# Fitting a minibinder to a GCN5-related N-acetyltransferase

A leucine on one of the target's helices is the landmark of this site, with acidic residues further back along that helix and arginine-bearing loops nearby. The target is a GCN5-related N-acetyltransferase from Paraburkholderia, possibly one domain of it, and the binder has 64 residues and three helices. All structures and binding effects here are computed, not measured, and may be mistaken.

Target: MRVSVGCEDPCTQDAQLLLDECAATLALYSGDGGQSRFRLEEVCSARGAFVVARTRQGAPLGCGAFRRFDYGVAELMRIYCRRESGGAGQAILDMLETEAMTAGYRTLIAQTNDLNRRALAFFERHGFEQIEPVGASMHRANVLCFARDIAAQRDGDPAASKHADTDPAGRGESR

Starting binder: SRRRRERERRIENFLEAFAEIYRLMRERRDGADDEEIERKVKKMMEEEMKKLGITKEEIFSYLF

Predicted structure:
Amino acid sequence: MRVSVGCEDPCTQDAQLLLDECAATLALYSGDGGQSRFRLEEVCSARGAFVVARTRQGAPLGCGAFRRFDYGVAELMRIYCRRESGGAGQAILDMLETEAMTAGYRTLIAQTNDLNRRALAFFERHGFEQIEPVGASMHRANVLCFARDIAAQRDGDPAASKHADTDPAGRGESR
Amino acid sequence: SRRRRERERRIENFLEAFAEIYRLMRERRDGADDEEIERKVKKMMEEEMKKLGITKEEIFSYLF
Repeated sequence: MRVSVGCEDPCTQDAQLLLDECAATLALYSGDGGQSRFRLEEVCSARGAFVVARTRQGAPLGCGAFRRFDYGVAELMRIYCRRESGGAGQAILDMLETEAMTAGYRTLIAQTNDLNRRALAFFERHGFEQIEPVGASMHRANVLCFARDIAAQRDGDPAASKHADTDPAGRGESR
Repeated sequence: SRRRRERERRIENFLEAFAEIYRLMRERRDGADDEEIERKVKKMMEEEMKKLGITKEEIFSYLF
């Protein structure tokens, strides 16, 4: 099965269905009151992104997002794949990485519950390394944090100078 | 196998149903904040999982 991934408005019906499926599943394992809130405005901002994976026929297969976590650091959120999505998770991550690199981010981070074996395997398989807890996860024993450097391929690449013109600290102007 | 595909379809129907419930609760709220809605959805899912014989391990096999 071939999939395509593109940036989409998270307010569409398909996007909201996928986000609600993800959120219901996250509520199940996160328990009461302790999880980071997904804030749609952070994803919709110029510093965030939202993508949807679809079949050739346009059927939604999964989604993913990032928000600005810190200078040069984007946090992956709401990466979700319907079970029969063959390769959609990798395609979603590849698109999010491309969007993050274009926006000037140097590092991707992710946080997940240690019971979420699929997510743990996914991040490890895609070159993420476990790091010390960050942000809200510093207070949670069952949350694991991962990071991956996405800036390593910029040395000596003339095309990389175009990305430097979109200074991350100046994001929000018409650049 | 046919049995595995039927179990997977049942789990997917369960998740889709609770996505709709979650959406409706967020839209209506009845005075609940997001944390209260999440707690209610969790309890409802756990109760329905008991009835259907669905385990958390099966749910956690999904990427999310």

The leucine is target Leu28. Each round makes substitutions in the working design, the best binder so far, and is compared with it.

## Round 1: What do Lys42→Tyr and Lys56→Met do?

Prediction: The variant ranks far lower, with no reliable pose. In the binder's second helix, Lys42 lies against target Ala27 and Leu28, while Lys56 in the third grazes Leu28. A rigid ring may fit poorly where lysine's flexible chain lies.

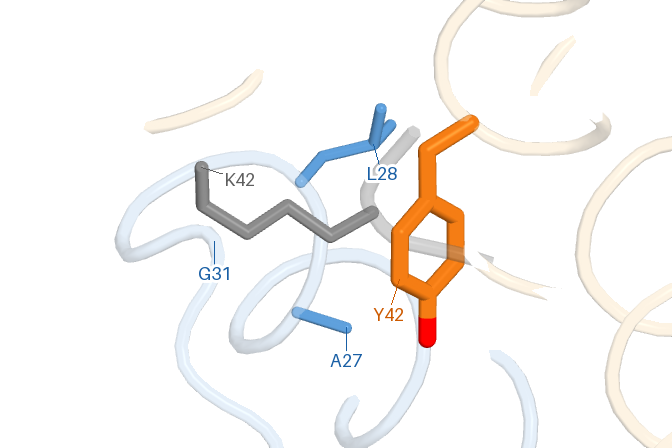
Lys42→Tyr beside target Ala27, Leu28 and Gly31, with the old side chain gray, the new one orange and target residues blue. Dashes in these pictures mark polar contacts in a single prediction; the text counts only contacts that most of the models share.

## Round 2: How do Ala19→Pro and Phe60→Leu fare?

Prediction: The pair is strongly deleterious, and placement becomes uncertain. Binder Ala19 sits against target Asp20 and Glu21, and binder Phe60 against target Tyr29. Proline, which lacks a backbone NH, could distort the first helix.

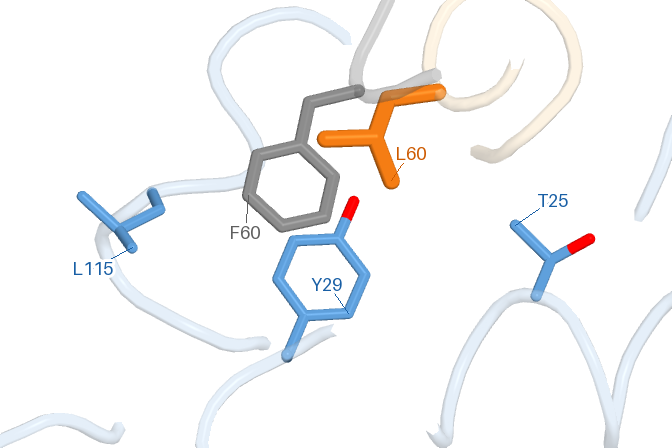
Phe60→Leu near target Thr25, Tyr29 and Leu115.

## Round 3: What follows from Ala19→Glu, Glu35→Asp and Arg39→Tyr?

Prediction: This design ranks much lower and has no dependable pose. Binder positions 35 and 39 contribute little contact, so suspicion falls on Glu19, which would bring negative charge to target Asp20 and Glu21.

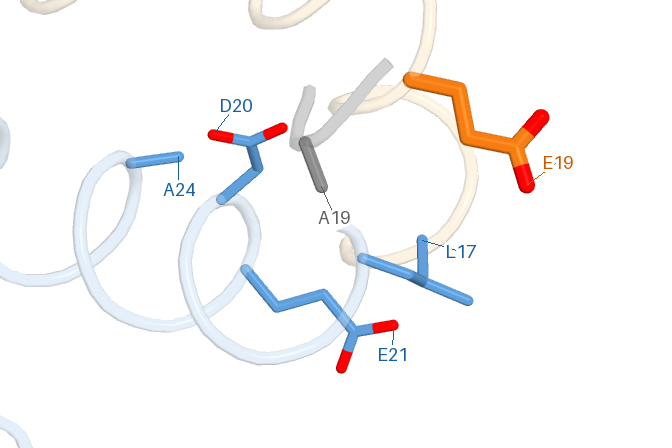
Ala19→Glu, overlaid on the earlier pose, near target Asp20, Glu21 and Ala24.

## Round 4: What about Leu15→Phe, Arg23→Gly and Glu35→Asp?

Prediction: The set ranks lower. Binder Phe15 rests on target Thr25, which leucine only brushed, and binder Asp35 stays peripheral. Glycine gives up most of binder Arg23's contact with target Asp20 and tends to loosen helices, perhaps outweighing that gain.

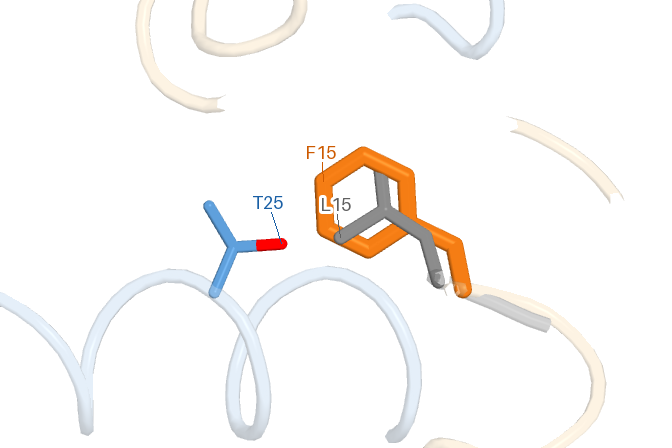
Leu15→Phe beside target Thr25.

## Round 5: Do Glu8→Asp and Glu58→Asp matter?

Prediction: Together they are neutral. The shorter binder Asp8 loses the salt bridge to target Arg83, suggesting that this pairing is dispensable. Binder position 58 has no lasting contact either way.

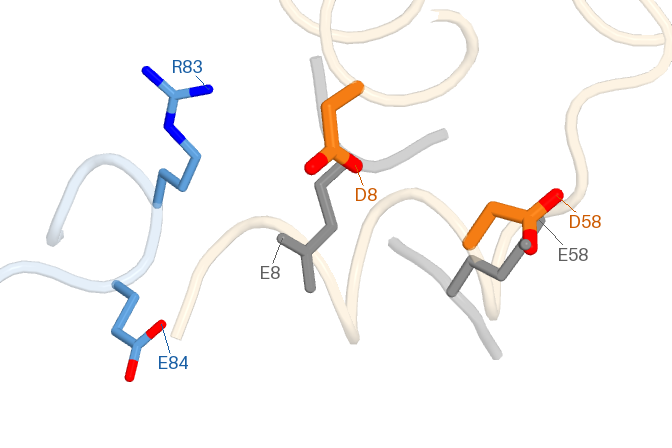
Glu8→Asp and Glu58→Asp, with target Arg83 and Glu84.

## Round 6: How do Tyr22→Phe, Asp34→Glu and Met45→Gln fare?

Prediction: They are strongly deleterious, leaving the pose unresolved. Binder Tyr22 covers target Ala23, binder Met45 covers target Ala24 and Leu28, and binder Asp34 holds no steady contact. Polar glutamine may suit that nonpolar patch poorly, though its effect is not isolated.

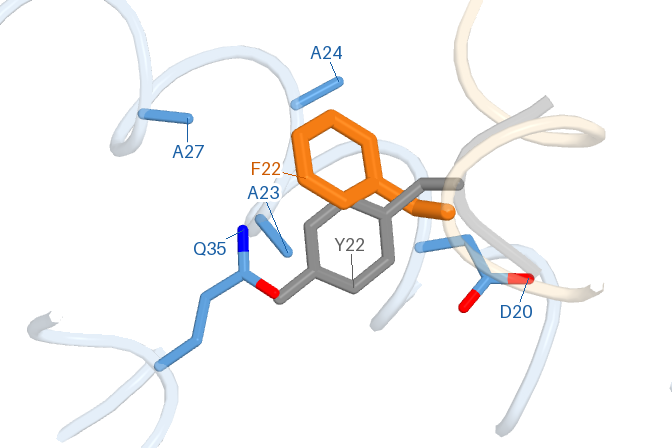
Tyr22→Phe near target Asp20, Ala23 and Ala27.

## Round 7: What do Arg23→His and Lys42→Tyr do?

Prediction: The variant ranks far lower, without a trustworthy pose. Rings replace the long chains lying on target Asp20, Ala27 and Leu28. Binder Tyr42 is shared with round 1, which makes it a suspect without settling the matter.

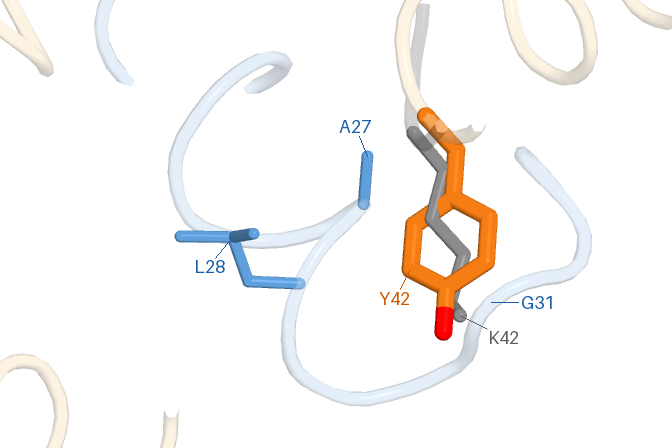
Lys42→Tyr near target Ala27, Leu28 and Gly31.

## Round 8: What comes of Glu16→Trp, Tyr62→Phe and Phe64→Leu?

Prediction: The combination is deleterious. Binder Trp16 removes a like-charge approach to target Glu21 but finds no stable contact. Binder Phe62 remains marginal, while terminal Leu64 settles on target Ile79. Binder Glu38 loses target Ala27, but these mixed changes offer no clear explanation.

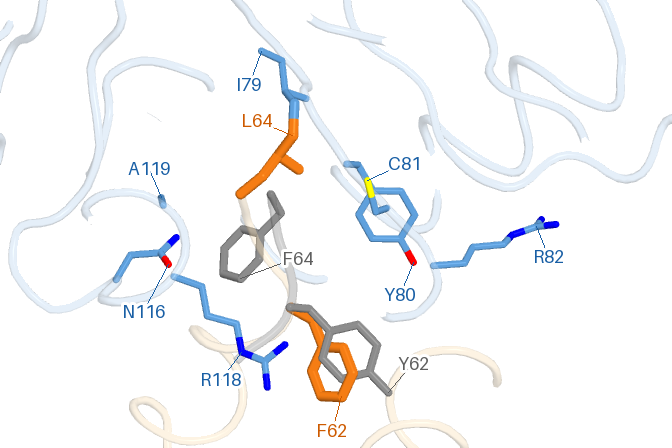
Phe64→Leu and Tyr62→Phe near target Ile79, Tyr80, Cys81 and Arg82.

## Round 9: What about Glu12→Trp, Glu16→Gly and Arg26→Asp?

Prediction: The design ranks lower. Binder Trp12 gains contact with target Glu21 and Arg82. Binder position 26 switches its salt bridge from target Asp20 to Arg37, and binder Arg23 takes over Asp20. Gly16, which only skims the target, may destabilize the binder's first helix enough to outweigh the new contacts.

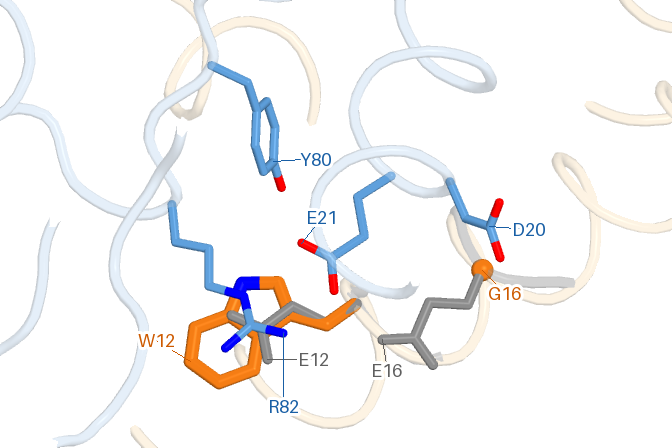
Glu12→Trp and Glu16→Gly, with the old binder overlaid on the new pose, near target Asp20, Glu21 and Arg82.

## Round 10: How do Glu12→Leu and Arg23→Glu fare?

Prediction: They rank far lower, with no convincing placement. Binder Glu12 only grazes target Arg83, so the likelier cause is the charge reversal at binder position 23, facing target Asp20.

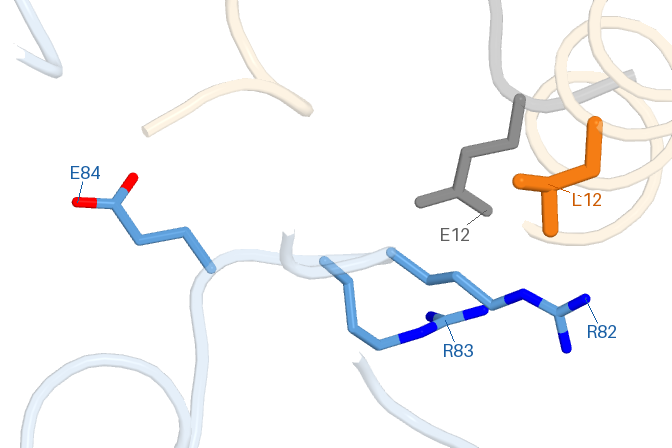
Glu12→Leu near target Arg82, Arg83 and Glu84.

## Round 11: What follows from Ala19→Met, Arg23→Asp and Glu38→Ala?

Prediction: The effect is strongly deleterious, and no firm pose emerges. Binder Met19 may crowd the target helix, Asp23 could repel target Asp20, and Ala38 offers less surface to target Ala27. Any of these could contribute.

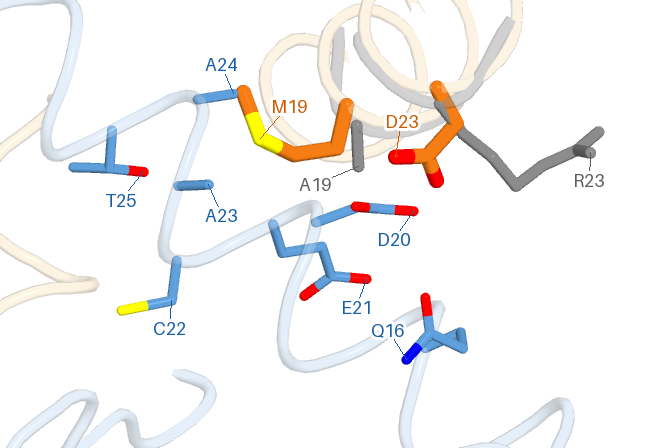
Ala19→Met and Arg23→Asp, overlaid on the earlier pose, near target Asp20, Glu21 and Ala24.

## Round 12: What do Ala19→Arg and Arg23→Met do?

Prediction: The pair ranks much lower and lacks a reliable pose. Arginine should complement target Asp20 and Glu21 in charge, so room may matter more at binder position 19. Methionine also removes the positive charge at binder position 23.

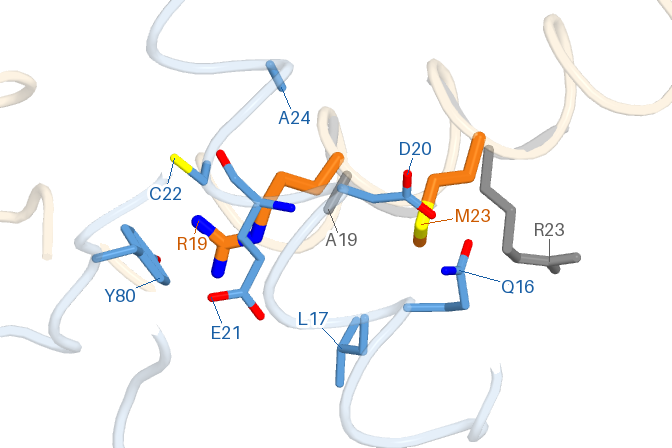
Ala19→Arg and Arg23→Met, overlaid on the earlier pose, near target Leu17, Asp20 and Glu21.

## Round 13: What comes of Phe60→Leu and Tyr62→Lys?

Prediction: This variant ranks far higher and becomes the working design. Binder Leu60 keeps the contact with target Tyr29. Where tyrosine hardly reached the target, binder Lys62 lies against target Tyr80, pairs backbone to backbone with Cys81 and hydrogen-bonds to the backbone of Arg82.

Binder Ile59 now meets target Thr25, and binder Leu63 meets target Leu26 and forms a backbone hydrogen bond to Asn116. The smaller, less rigid side chains may let the whole C-terminal end seat more closely, though neither earns sole credit. Leu60's presence here also points to proline as the problem in round 2.

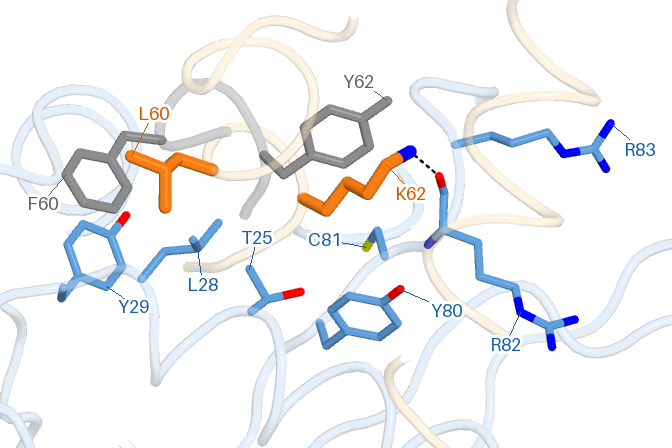
Tyr62→Lys and Phe60→Leu near target Tyr29, Tyr80, Cys81 and Arg82.

## Round 14: How do Leu15→Ile, Tyr22→Leu and Phe64→Ile fare?

Prediction: The set is beneficial and is carried forward as the working design. Binder Ile15 turns glancing contacts with target Glu21 and Thr25 into packing, and binder Leu22 still covers target Ala23. Binder Ile64 touches less than phenylalanine did, but keeps target Ile79 and Phe122 and the backbone hydrogen bond to Ile79.

Binder Glu38 gains a salt bridge to target Arg37, while binder Met45 loses target Leu28. Compact aliphatic side chains may fit better overall, but their separate effects are unknown.

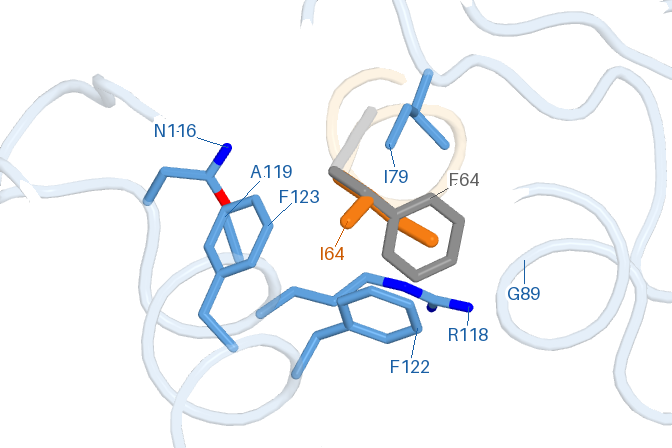
Phe64→Ile near target Ile79, Arg118, Ala119 and Phe122.

## Round 15: What about Ala19→Ile and Lys62→Ala?

Prediction: The pair ranks far lower, and the pose becomes uncertain. Isoleucine adds branched bulk against target Asp20 and Glu21. Alanine could keep the backbone pairing with target Cys81, but lacks lysine's reach along Tyr80 and Arg82. Either change may be responsible.

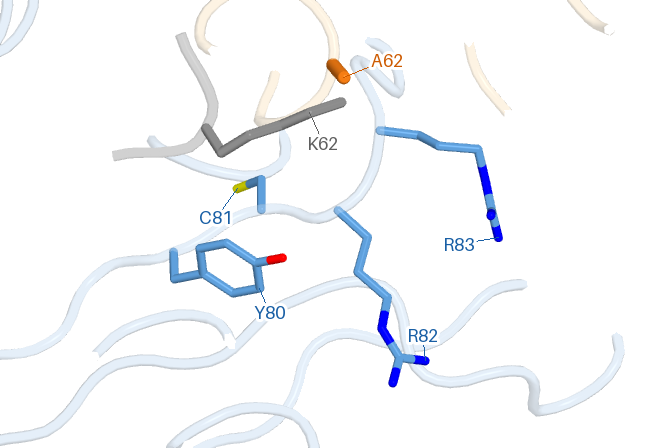
Lys62→Ala, overlaid on the earlier pose, near target Tyr80, Cys81 and Arg82.

## Round 16: What do Glu8→Asp, Arg9→Glu and Glu16→Gln do?

Prediction: The rank is about the same, so the substitutions are not kept. Binder positions 8 and 9 make no lasting contact. Binder Gln16 rests on target Glu21 without a like charge, suggesting that the original repulsion costs little.

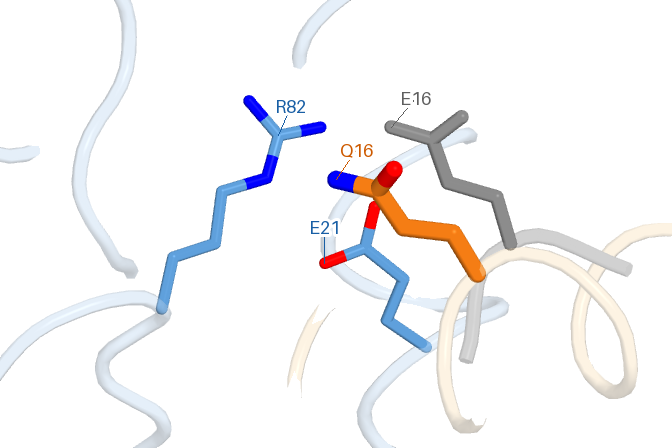
Glu16→Gln near target Glu21 and Arg82.

## Round 17: What follows from Asp34→Glu and Leu63→Phe?

Prediction: The pair is deleterious. Binder position 34 loses the salt bridge it now makes with target Arg37, despite keeping its charge. Binder Phe63 retains target Leu26, reaches Cys22 and Gln35 and makes a backbone hydrogen bond to Asn116, but leaves Tyr29. The lost contacts may matter more than the new ones.

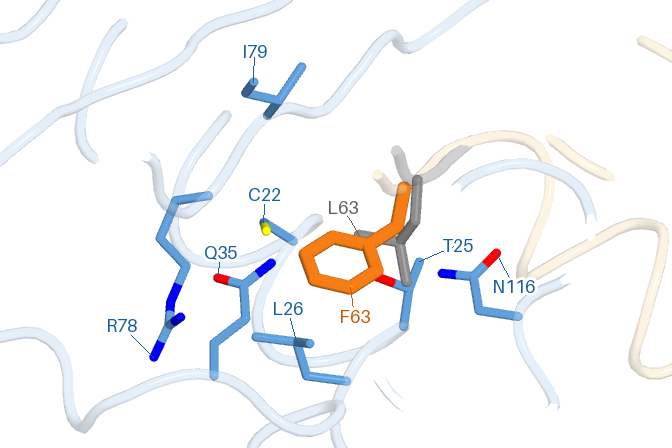
Leu63→Phe near target Cys22, Leu26, Gln35 and Asn116.

## Round 18: How do Glu12→Ser and Glu16→Gln fare?

Prediction: They are neutral, and the working design stands. Binder Ser12 gives up a salt bridge to target Arg83, while Gln16 again rests on target Glu21. Elsewhere, binder Ser61 hydrogen-bonds to target Arg118, binder Glu8 nears the like-charged target Glu84, and binder Lys62 loses packing on target Cys81. These shifts may cancel.

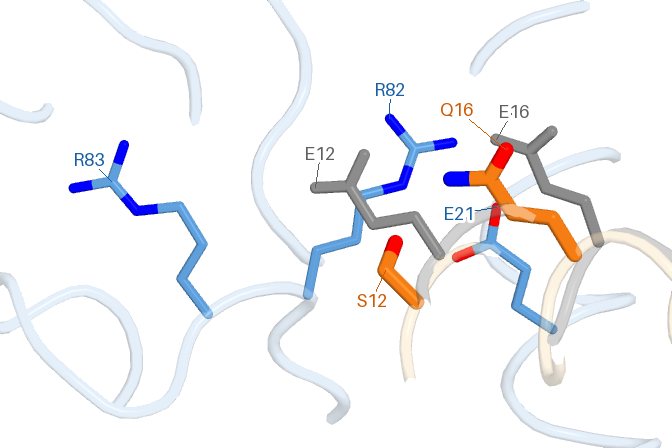
Glu16→Gln and Glu12→Ser near target Glu21, Arg82 and Arg83.

## What this target wants

The best design comes from round 14 and carries Leu15→Ile, Tyr22→Leu, Phe60→Leu, Tyr62→Lys and Phe64→Ile. It ranks far higher than the start, with a confidently predicted interface.

Final binder: SRRRRERERRIENFIEAFAEILRLMRERRDGADDEEIERKVKKMMEEEMKKLGITKEEILSKLI

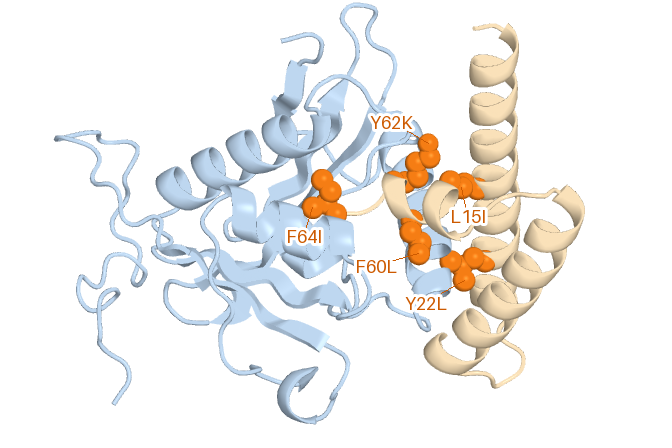
The final complex, with the target pale blue, the binder pale orange and side chains that differ from the start as orange spheres.

The predictions favor aliphatic packing along the target helix: binder Ile15 on target Glu21 and Thr25, Leu22 on Ala23, and Met45 on Ala24. Binder Lys42, Met49, Ile59 and Leu60 gather around target Leu28. At the binder's C-terminal end, they favor a long, flexible Lys62 along target Tyr80 to Arg82, Leu63 on target Leu26 and Tyr29, and Ile64 on target Ile79 and Phe122, with backbone hydrogen bonds to target Cys81 and Ile79.

They also favor a small Ala19 and a positive Arg23 facing target Asp20, and acidic binder Asp34 and Glu38 near target Arg37. The acids at binder positions 8, 12 and 16 appear less important.

Changes to avoid include bulk or proline at binder position 19, acids at 23, tyrosine at 42 and glycine within the first helix. Each appears only alongside other substitutions, so these cautions remain inferences.